The site on this CBS domain-containing protein from Actinomycetota mixes greasy helix and strand surfaces with acidic side chains and exposed backbone. A binder, here a nanobody, has to cover the nonpolar parts without stranding the polar ones.

Target sequence: MARVVADATVADAASAMTAIDVGAVVVGDDERPAALISERDVVRVVASGKDPATVWATDVASTKLVWCDAEATIDQVAARMMDRYVRHILVERDGALVGIVSARDLLGVYSAYGADPETDSA

Starting nanobody: EVQLVESGGGLVQAGGSLRLSCAASGSSVEGSLAGWYRQAPGKQRVVVASILSSLGTYYSNSVKGRFTISRDNAKNTVYLQMNSLKPEDTAVYYCWLLRTVHSSYWGQGTQVTVSS

The two are predicted to dock like this:
Amino acid sequence: MARVVADATVADAASAMTAIDVGAVVVGDDERPAALISERDVVRVVASGKDPATVWATDVASTKLVWCDAEATIDQVAARMMDRYVRHILVERDGALVGIVSARDLLGVYSAYGADPETDSA
Amino acid sequence: EVQLVESGGGLVQAGGSLRLSCAASGSSVEGSLAGWYRQAPGKQRVVVASILSSLGTYYSNSVKGRFTISRDNAKNTVYLQMNSLKPEDTAVYYCWLLRTVHSSYWGQGTQVTVSS
Repeated sequence: MARVVADATVADAASAMTAIDVGAVVVGDDERPAALISERDVVRVVASGKDPATVWATDVASTKLVWCDAEATIDQVAARMMDRYVRHILVERDGALVGIVSARDLLGVYSAYGADPETDSA
Repeated sequence: EVQLVESGGGLVQAGGSLRLSCAASGSSVEGSLAGWYRQAPGKQRVVVASILSSLGTYYSNSVKGRFTISRDNAKNTVYLQMNSLKPEDTAVYYCWLLRTVHSSYWGQGTQVTVSS
């Protein structure tokens, strides 16, 4: 699960994104996080001329979070992304975060190398 | 248990056609992201085509215009119609199904060989 601590900088978030090869991370340790910082947020900080190492992730992260249940079908997830105009959906089980799905995952670039569940280990 | 059973592979001359089928059991293709991947000798497994009701179809540039992915929800089956086949299409083709964010399944693969 891709996360940064609540007092992370934008630079910390960018480092986490590259280390895990993801386009967004949640901010904080809560089971149900309230903030998500994305590559677009990082780009916006850089474009504004600010040093990402001096900007808090919480200050630029999105609080417009859209959730789906862990048992939702991928078609239901995709439909919700389209309806809500979001690029990432947080996946919950019993109110707790268990995953994040990106629009890129749903364009058929979801591969055995990036996001396979453990059941593909054979 | 979810099972994906591929069929329709084989040997075909360049310019020919094949239709691959992937019959799913234990999970529904309706509502799932379904697709076909292929792995040529010495290469990585790569996406060929995928289909999802909310997003439509996706094709890699190398097959666009020649291959058509479809599904039949009543038969719980995904198809790949492969036309104008080239030797470069030679690979093991895998059916793939993503039902939920953490529930994905692979078929065992079917060999497609295109002779010149």

All structures and binding effects described here come from computation, and none has been measured. Numbering runs sequentially along each chain, not by an antibody scheme. Replaced residues always belong to the nanobody.

## Step 1: CDR1 and CDR3

What comes of serine in place of Gly31, isoleucine in place of Leu98 and Val101, and leucine in place of Ser104? Gly31 hydrogen-bonds to the backbone of target Ile74 and Asp75. Leu98 touches target Ile74, Val101 meets target Val91 and Val101, and Ser104 is peripheral.

Result: The variant ranks far worse, with no reliable pose. Crowding at position 31 is one possible cause.

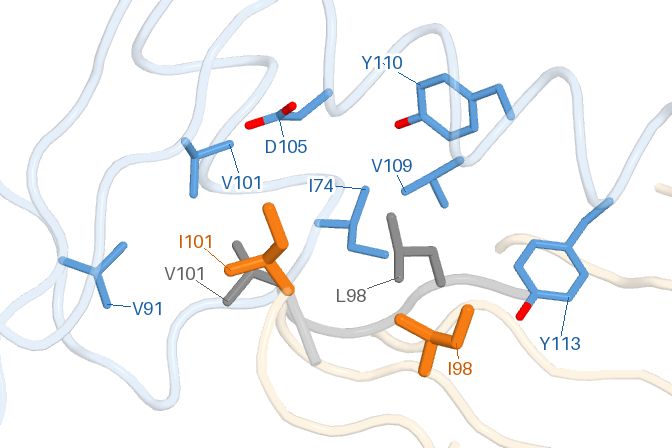
Isoleucines at 98 and 101 near target Ile74 and Val91, with old side chains gray, new ones orange and target residues blue. Dashes in these pictures mark polar contacts in a single prediction; the text goes by what most predictions agree on, which may be fewer bonds.

## Step 2: Across the loops

How about isoleucine in place of Leu33 and Arg99, alanine in place of Ser53, and aspartate in place of Leu55? Leu55 rests on target Ala78, Met82 and Leu106, and Arg99 meets target Thr73 and Ile74. The others barely make contact.

Result: Predicted affinity decreases sharply, and placement becomes uncertain. Aspartate may be costly against that nonpolar patch.

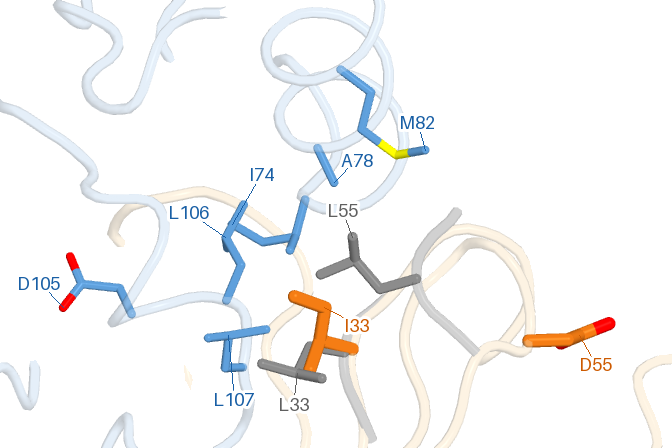
Ile33 and Asp55 overlaid on the earlier pose, near target Ile74 and Met82.

## Step 3: Mostly CDR2

What follows from arginine in place of Ser50, leucine in place of Ser54, phenylalanine in place of Tyr58 and histidine in place of Thr100? Ser54 hydrogen-bonds to target Asp75, Thr100 touches target Glu71, Tyr58 grazes target Leu107, and Ser50 has no steady partner.

Result: A large predicted loss, without a dependable structure to single out any replacement.

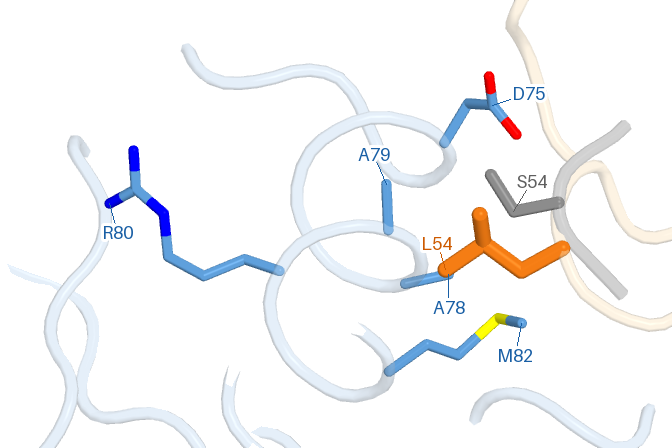
Leu54 overlaid on the earlier pose, near target Asp75 and Ala78.

## Step 4: Moving a charge

What about lysine in place of Tyr58 and serine in place of Arg99? Tyr58 skims target Leu107, while Arg99 lies against target Thr73 and pairs backbones with target Ile74.

Result: The calculation strongly disfavors the pair and settles on no pose. Lysine may suit its nonpolar surroundings poorly.

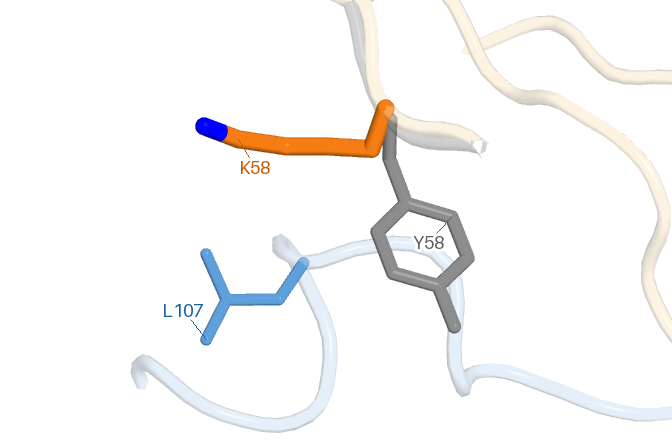
Lys58 overlaid on the earlier pose, near target Leu107.

## Step 5: Positions 33 and 50

How does the design take valine in place of Leu33 and tyrosine in place of Ser50? Leu33 brushes target Ile74 and Leu106, and Ser50 makes no lasting contact.

Result: It underperforms badly in silico, with no convincing pose. Perhaps the ring lacks room.

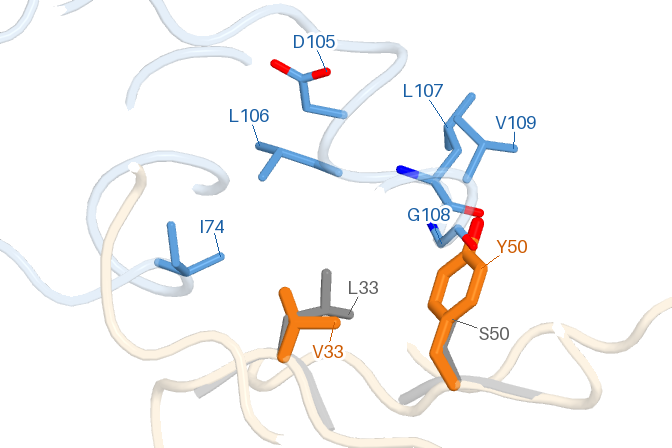
Val33 and Tyr50 overlaid on the earlier pose, near target Ile74 and Leu106.

## Step 6: Prolines

What does proline do in place of both Leu33 and Leu98? The first grazes target Ile74, and the second sits against it.

Result: The design ranks far worse and cannot be placed reliably. Proline lacks a backbone hydrogen-bond donor and may distort the strands supporting these loops.

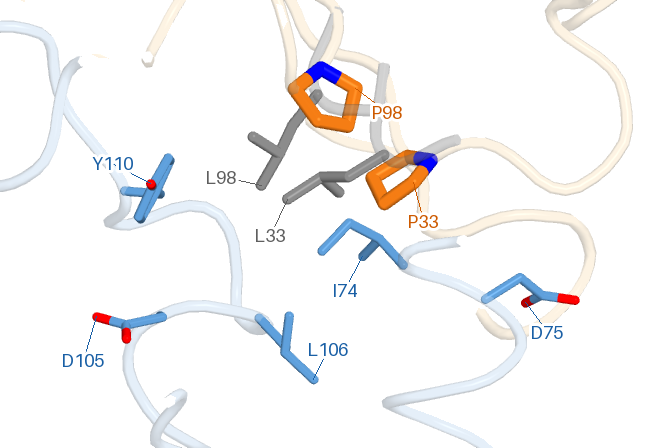
Pro33 and Pro98 overlaid on the earlier pose, near target Ile74.

## Step 7: The margins

What happens with threonine in place of Ser28, serine in place of Ala34, phenylalanine in place of Tyr58 and glycine in place of His102? The first two lack steady contacts, Tyr58 skims target Leu107, and His102 brushes target Ala70 and Arg93.

Result: Predicted affinity decreases. The pose is uncertain, and contacts offer no explanation.

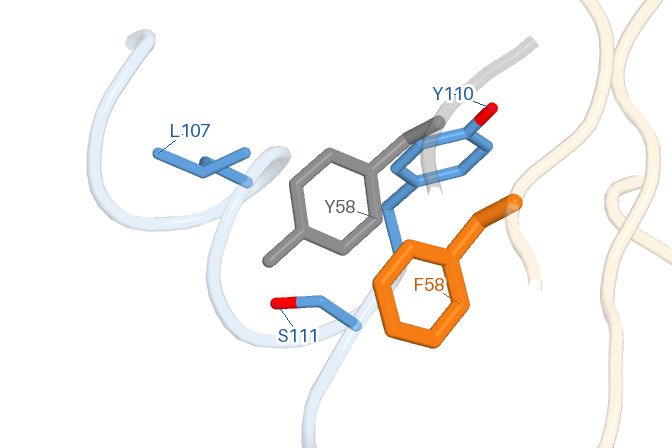
Phe58 near target Leu107, Tyr110 and Ser111.

## Step 8: Positions 58 and 98

What about phenylalanine in place of Tyr58, at the edge of target Leu107, with methionine in place of Leu98, against target Ile74?

Result: The pair ranks better and becomes the working design. The pose shifts, and Phe58 lies against target Tyr110 and Ser111, hydrogen-bonding to Tyr110 through its backbone. Met98 keeps the Ile74 contact, and binder Leu33 joins it. Flexible methionine may ease this rearrangement, but neither replacement can take sole credit.

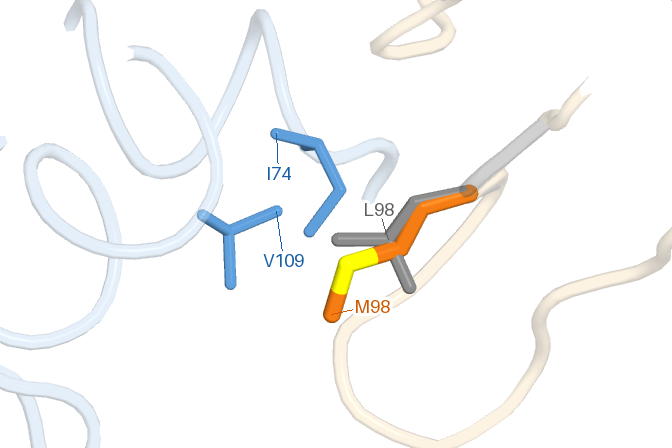
Met98 near target Ile74 and Val109, with the old binder overlaid on the new pose.

## Step 9: Larger side chains

What comes of leucine in place of Gly31 and phenylalanine in place of Leu52? Gly31 now hydrogen-bonds to target Thr73 and Asp75, and Leu52 covers target Ile74 and Asp75.

Result: A large predicted loss leaves no trustworthy pose. Added bulk may force the backbones apart.

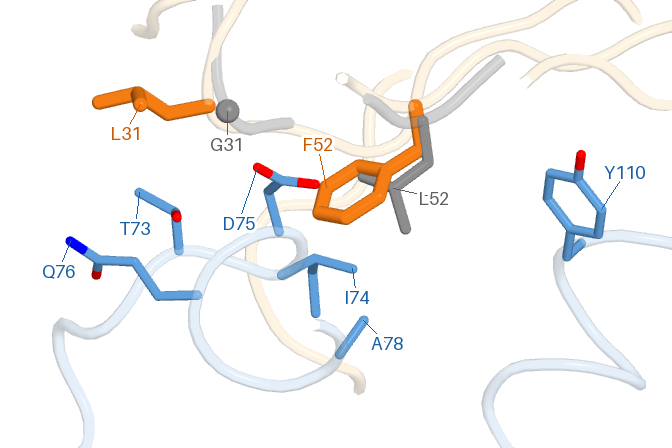
Leu31 and Phe52 overlaid on the earlier pose, near target Ile74 and Asp75.

## Step 10: CDR1 and CDR2

How about asparagine in place of Gly31, aspartate in place of Leu33, serine in place of Leu52 and isoleucine in place of Gly56? Both leucines cover target Ile74. Gly31 hydrogen-bonds to target Thr73 and Asp75, and Gly56 to target Tyr110.

Result: The variant is heavily disfavored by the calculation, its placement unresolved. Polar side chains probably cover Ile74 poorly, and both glycines are gone too.

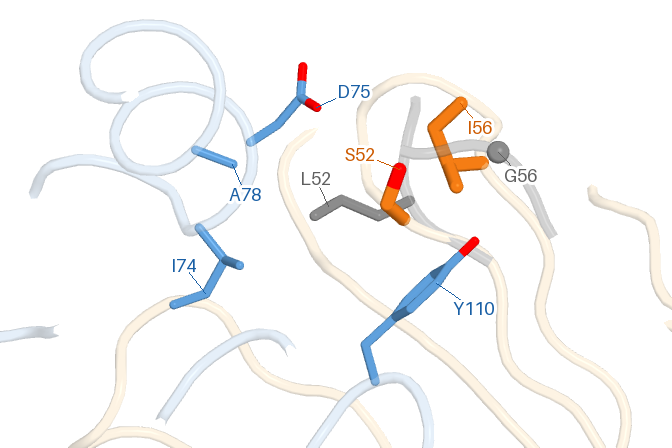
Ser52 and Ile56 overlaid on the earlier pose, near target Ile74 and Tyr110.

## Step 11: Position 102

What does phenylalanine do in place of His102, which now leans on target Val98?

Result: It outperforms the working design in silico and is carried forward. Phe102 reaches target Ala70 and Val91 as well as Val98. This greasy patch likely prefers a nonpolar ring to polar histidine.

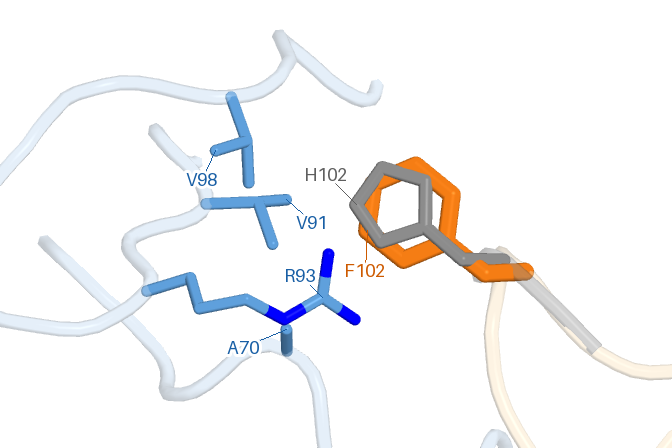
Phe102 among target Ala70, Val91 and Val98.

## Step 12: Position 54

What about isoleucine in place of Ser54, whose side chain and backbone both hydrogen-bond to target Asp75?

Result: Predicted affinity is essentially unchanged, so serine stays. Ile54 keeps the backbone bond and nestles against target Asp75, Ala78, Ala79 and Met82. The new packing seems to offset the lost hydroxyl bond.

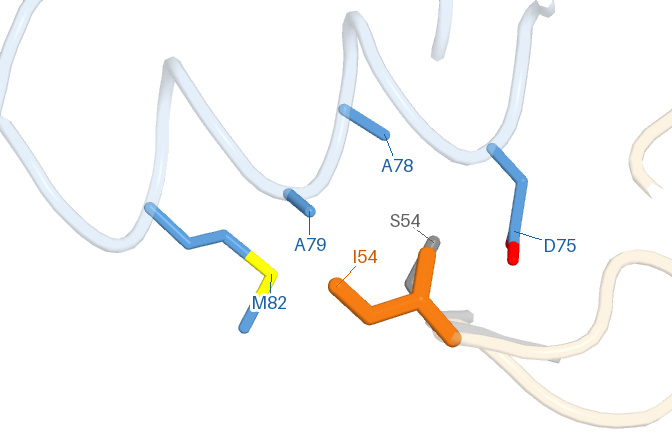
Ile54 beside target Asp75, Ala78, Ala79 and Met82.

## Step 13: CDR2 and position 99

What follows from glycine in place of Ser53, proline in place of Ser54, alanine in place of Thr57 and lysine in place of Arg99? Ser53 grazes target Asp75. Ser54, Thr57 and Arg99 hydrogen-bond to target Asp75, Tyr110 and Ile74, respectively.

Result: The combination ranks worse. Lys99 keeps its bond and binder Gly31 gains one to Ile74, but Gly53 and Ala57 lose steady contact and Pro54 scarcely reaches Asp75. The missing CDR2 bonds are the likely cost.

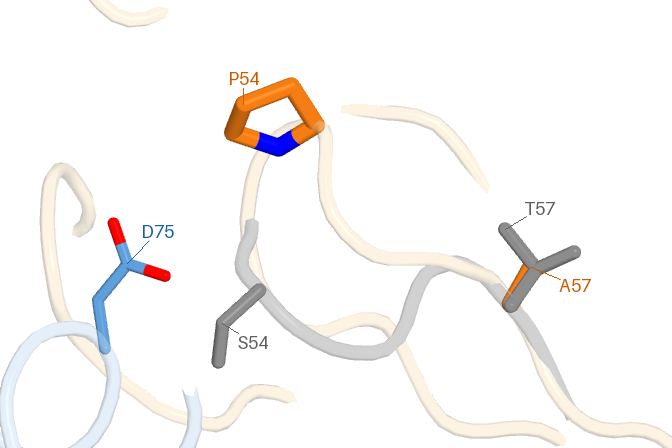
Pro54 and Ala57 with target Asp75, the old binder overlaid on the new pose.

## Step 14: Positions 55 and 98

How about arginine in place of Leu55 and leucine in place of Met98? Leu55 now rests on target Tyr110 and hydrogen-bonds to it through the backbone, while Met98 touches target Ile74.

Result: Predicted affinity decreases steeply, and no firm pose emerges. Charge at 55 is again suspect, though losing methionine may contribute.

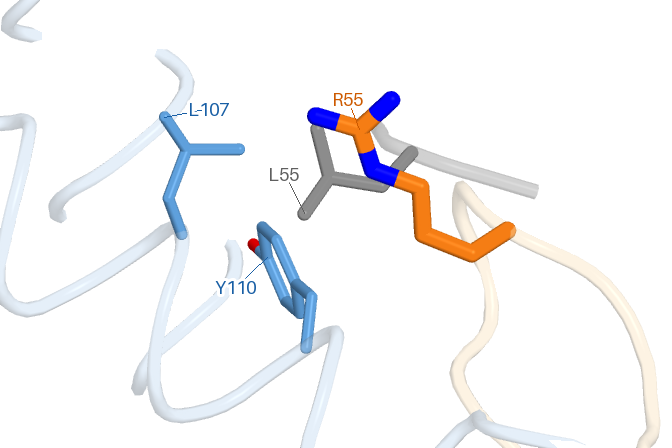
Arg55 near target Leu107 and Tyr110.

## Step 15: Positions 58 and 98 again

What comes of tyrosine in place of Phe58, against target Tyr110 and Ser111, and arginine in place of Met98, against target Ile74?

Result: The pair ranks far worse. Tyr58 still touches Tyr110 and Arg98 touches Ile74, but the pose shifts, and binder positions 50, 55 and 58 lose their hydrogen bonds to Tyr110. Burying a charge beside Ile74 may drive the movement.

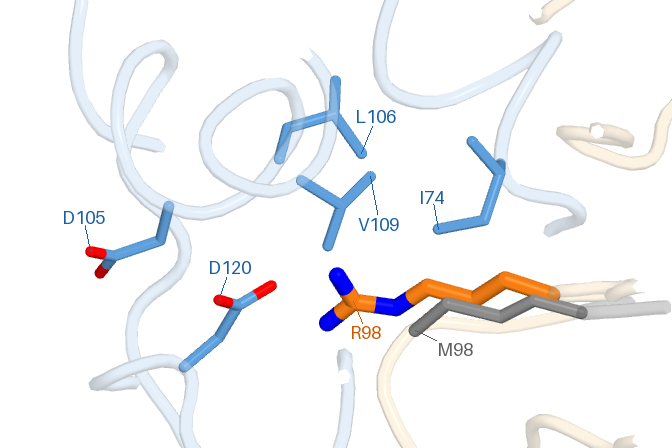
Arg98 near target Ile74, Asp105 and Val109.

## Step 16: Position 98

What does valine do in place of Met98, which contacts target Ile74?

Result: A predicted loss. Val98 still touches Ile74, but binder Leu33 no longer does. Short, branched valine probably supports this cluster less well.

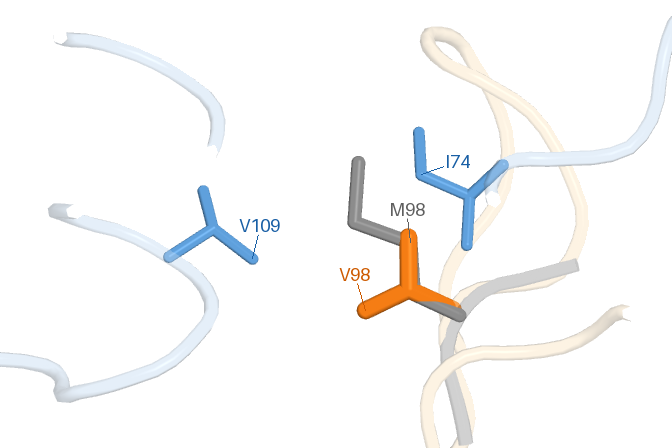
Val98 near target Ile74 and Val109.

## Step 17: Around the CDR2 turn

What about glutamate in place of Ser53, isoleucine in place of Ser54, serine in place of Thr57 and histidine in place of Arg99? Ser53 skims target Asp75, while the others hydrogen-bond to target Asp75, Tyr110 and Ile74, respectively.

Result: The calculation favors this set, which becomes the working design. Glu53 gains a backbone bond to Asp75, despite their like charges. Ile54 covers target Ala78, Ala79 and Met82, and Ser57 keeps its bond. His99 adds packing on target Thr73, and binder Gly31 pairs with the Ile74 backbone. Isoleucine alone was neutral, so the gain probably depends on its companions.

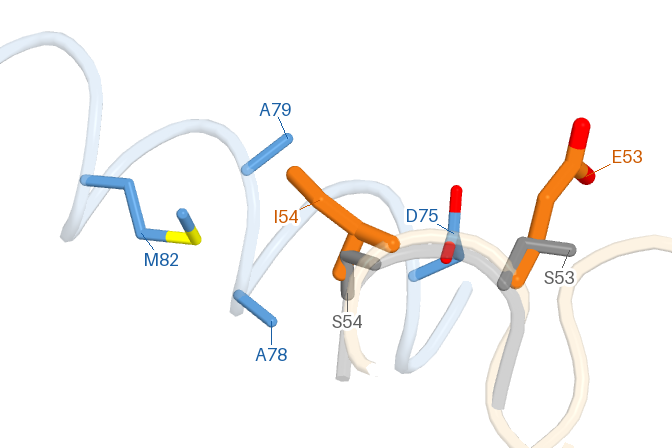
Glu53 and Ile54 near target Asp75, Ala78 and Met82.

## What the target wants

The best design overall combines steps 8, 11 and 17. It ranks far better than the start, with a moderately confident predicted interface.

Its sequence: EVQLVESGGGLVQAGGSLRLSCAASGSSVEGSLAGWYRQAPGKQRVVVASILEILGSFYSNSVKGRFTISRDNAKNTVYLQMNSLKPEDTAVYYCWLMHTVFSSYWGQGTQVTVSS

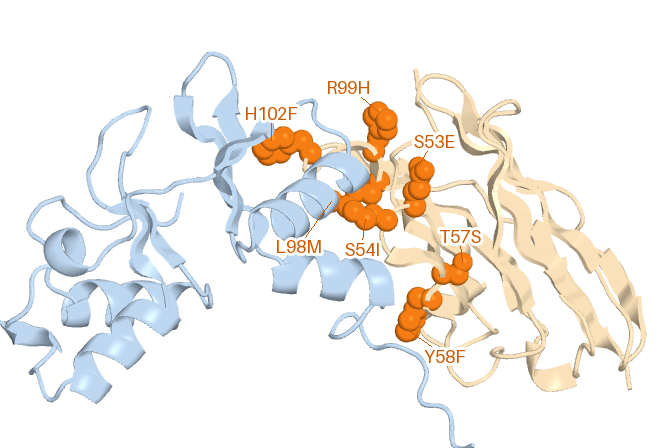
The final complex, with the target pale blue, the binder pale orange and changed side chains as orange spheres.

The predictions favor nonpolar cover for target Ile74 from binder Leu33, Leu52 and Met98, beside backbone hydrogen bonds from Gly31 and His99. Target Tyr110 takes backbone bonds from binder positions 55 to 58 and packing from Leu55 and Phe58. Binder Phe102 suits the patch of target Ala70, Val91 and Val98. Position 54 accepts serine or isoleucine, both keeping a backbone bond to target Asp75.

The predictions disfavor valine at 98. They also argue against side chains at 31, charges at 55, 58 or 98, and prolines at 33, 54 or 98, although those appeared only alongside other replacements.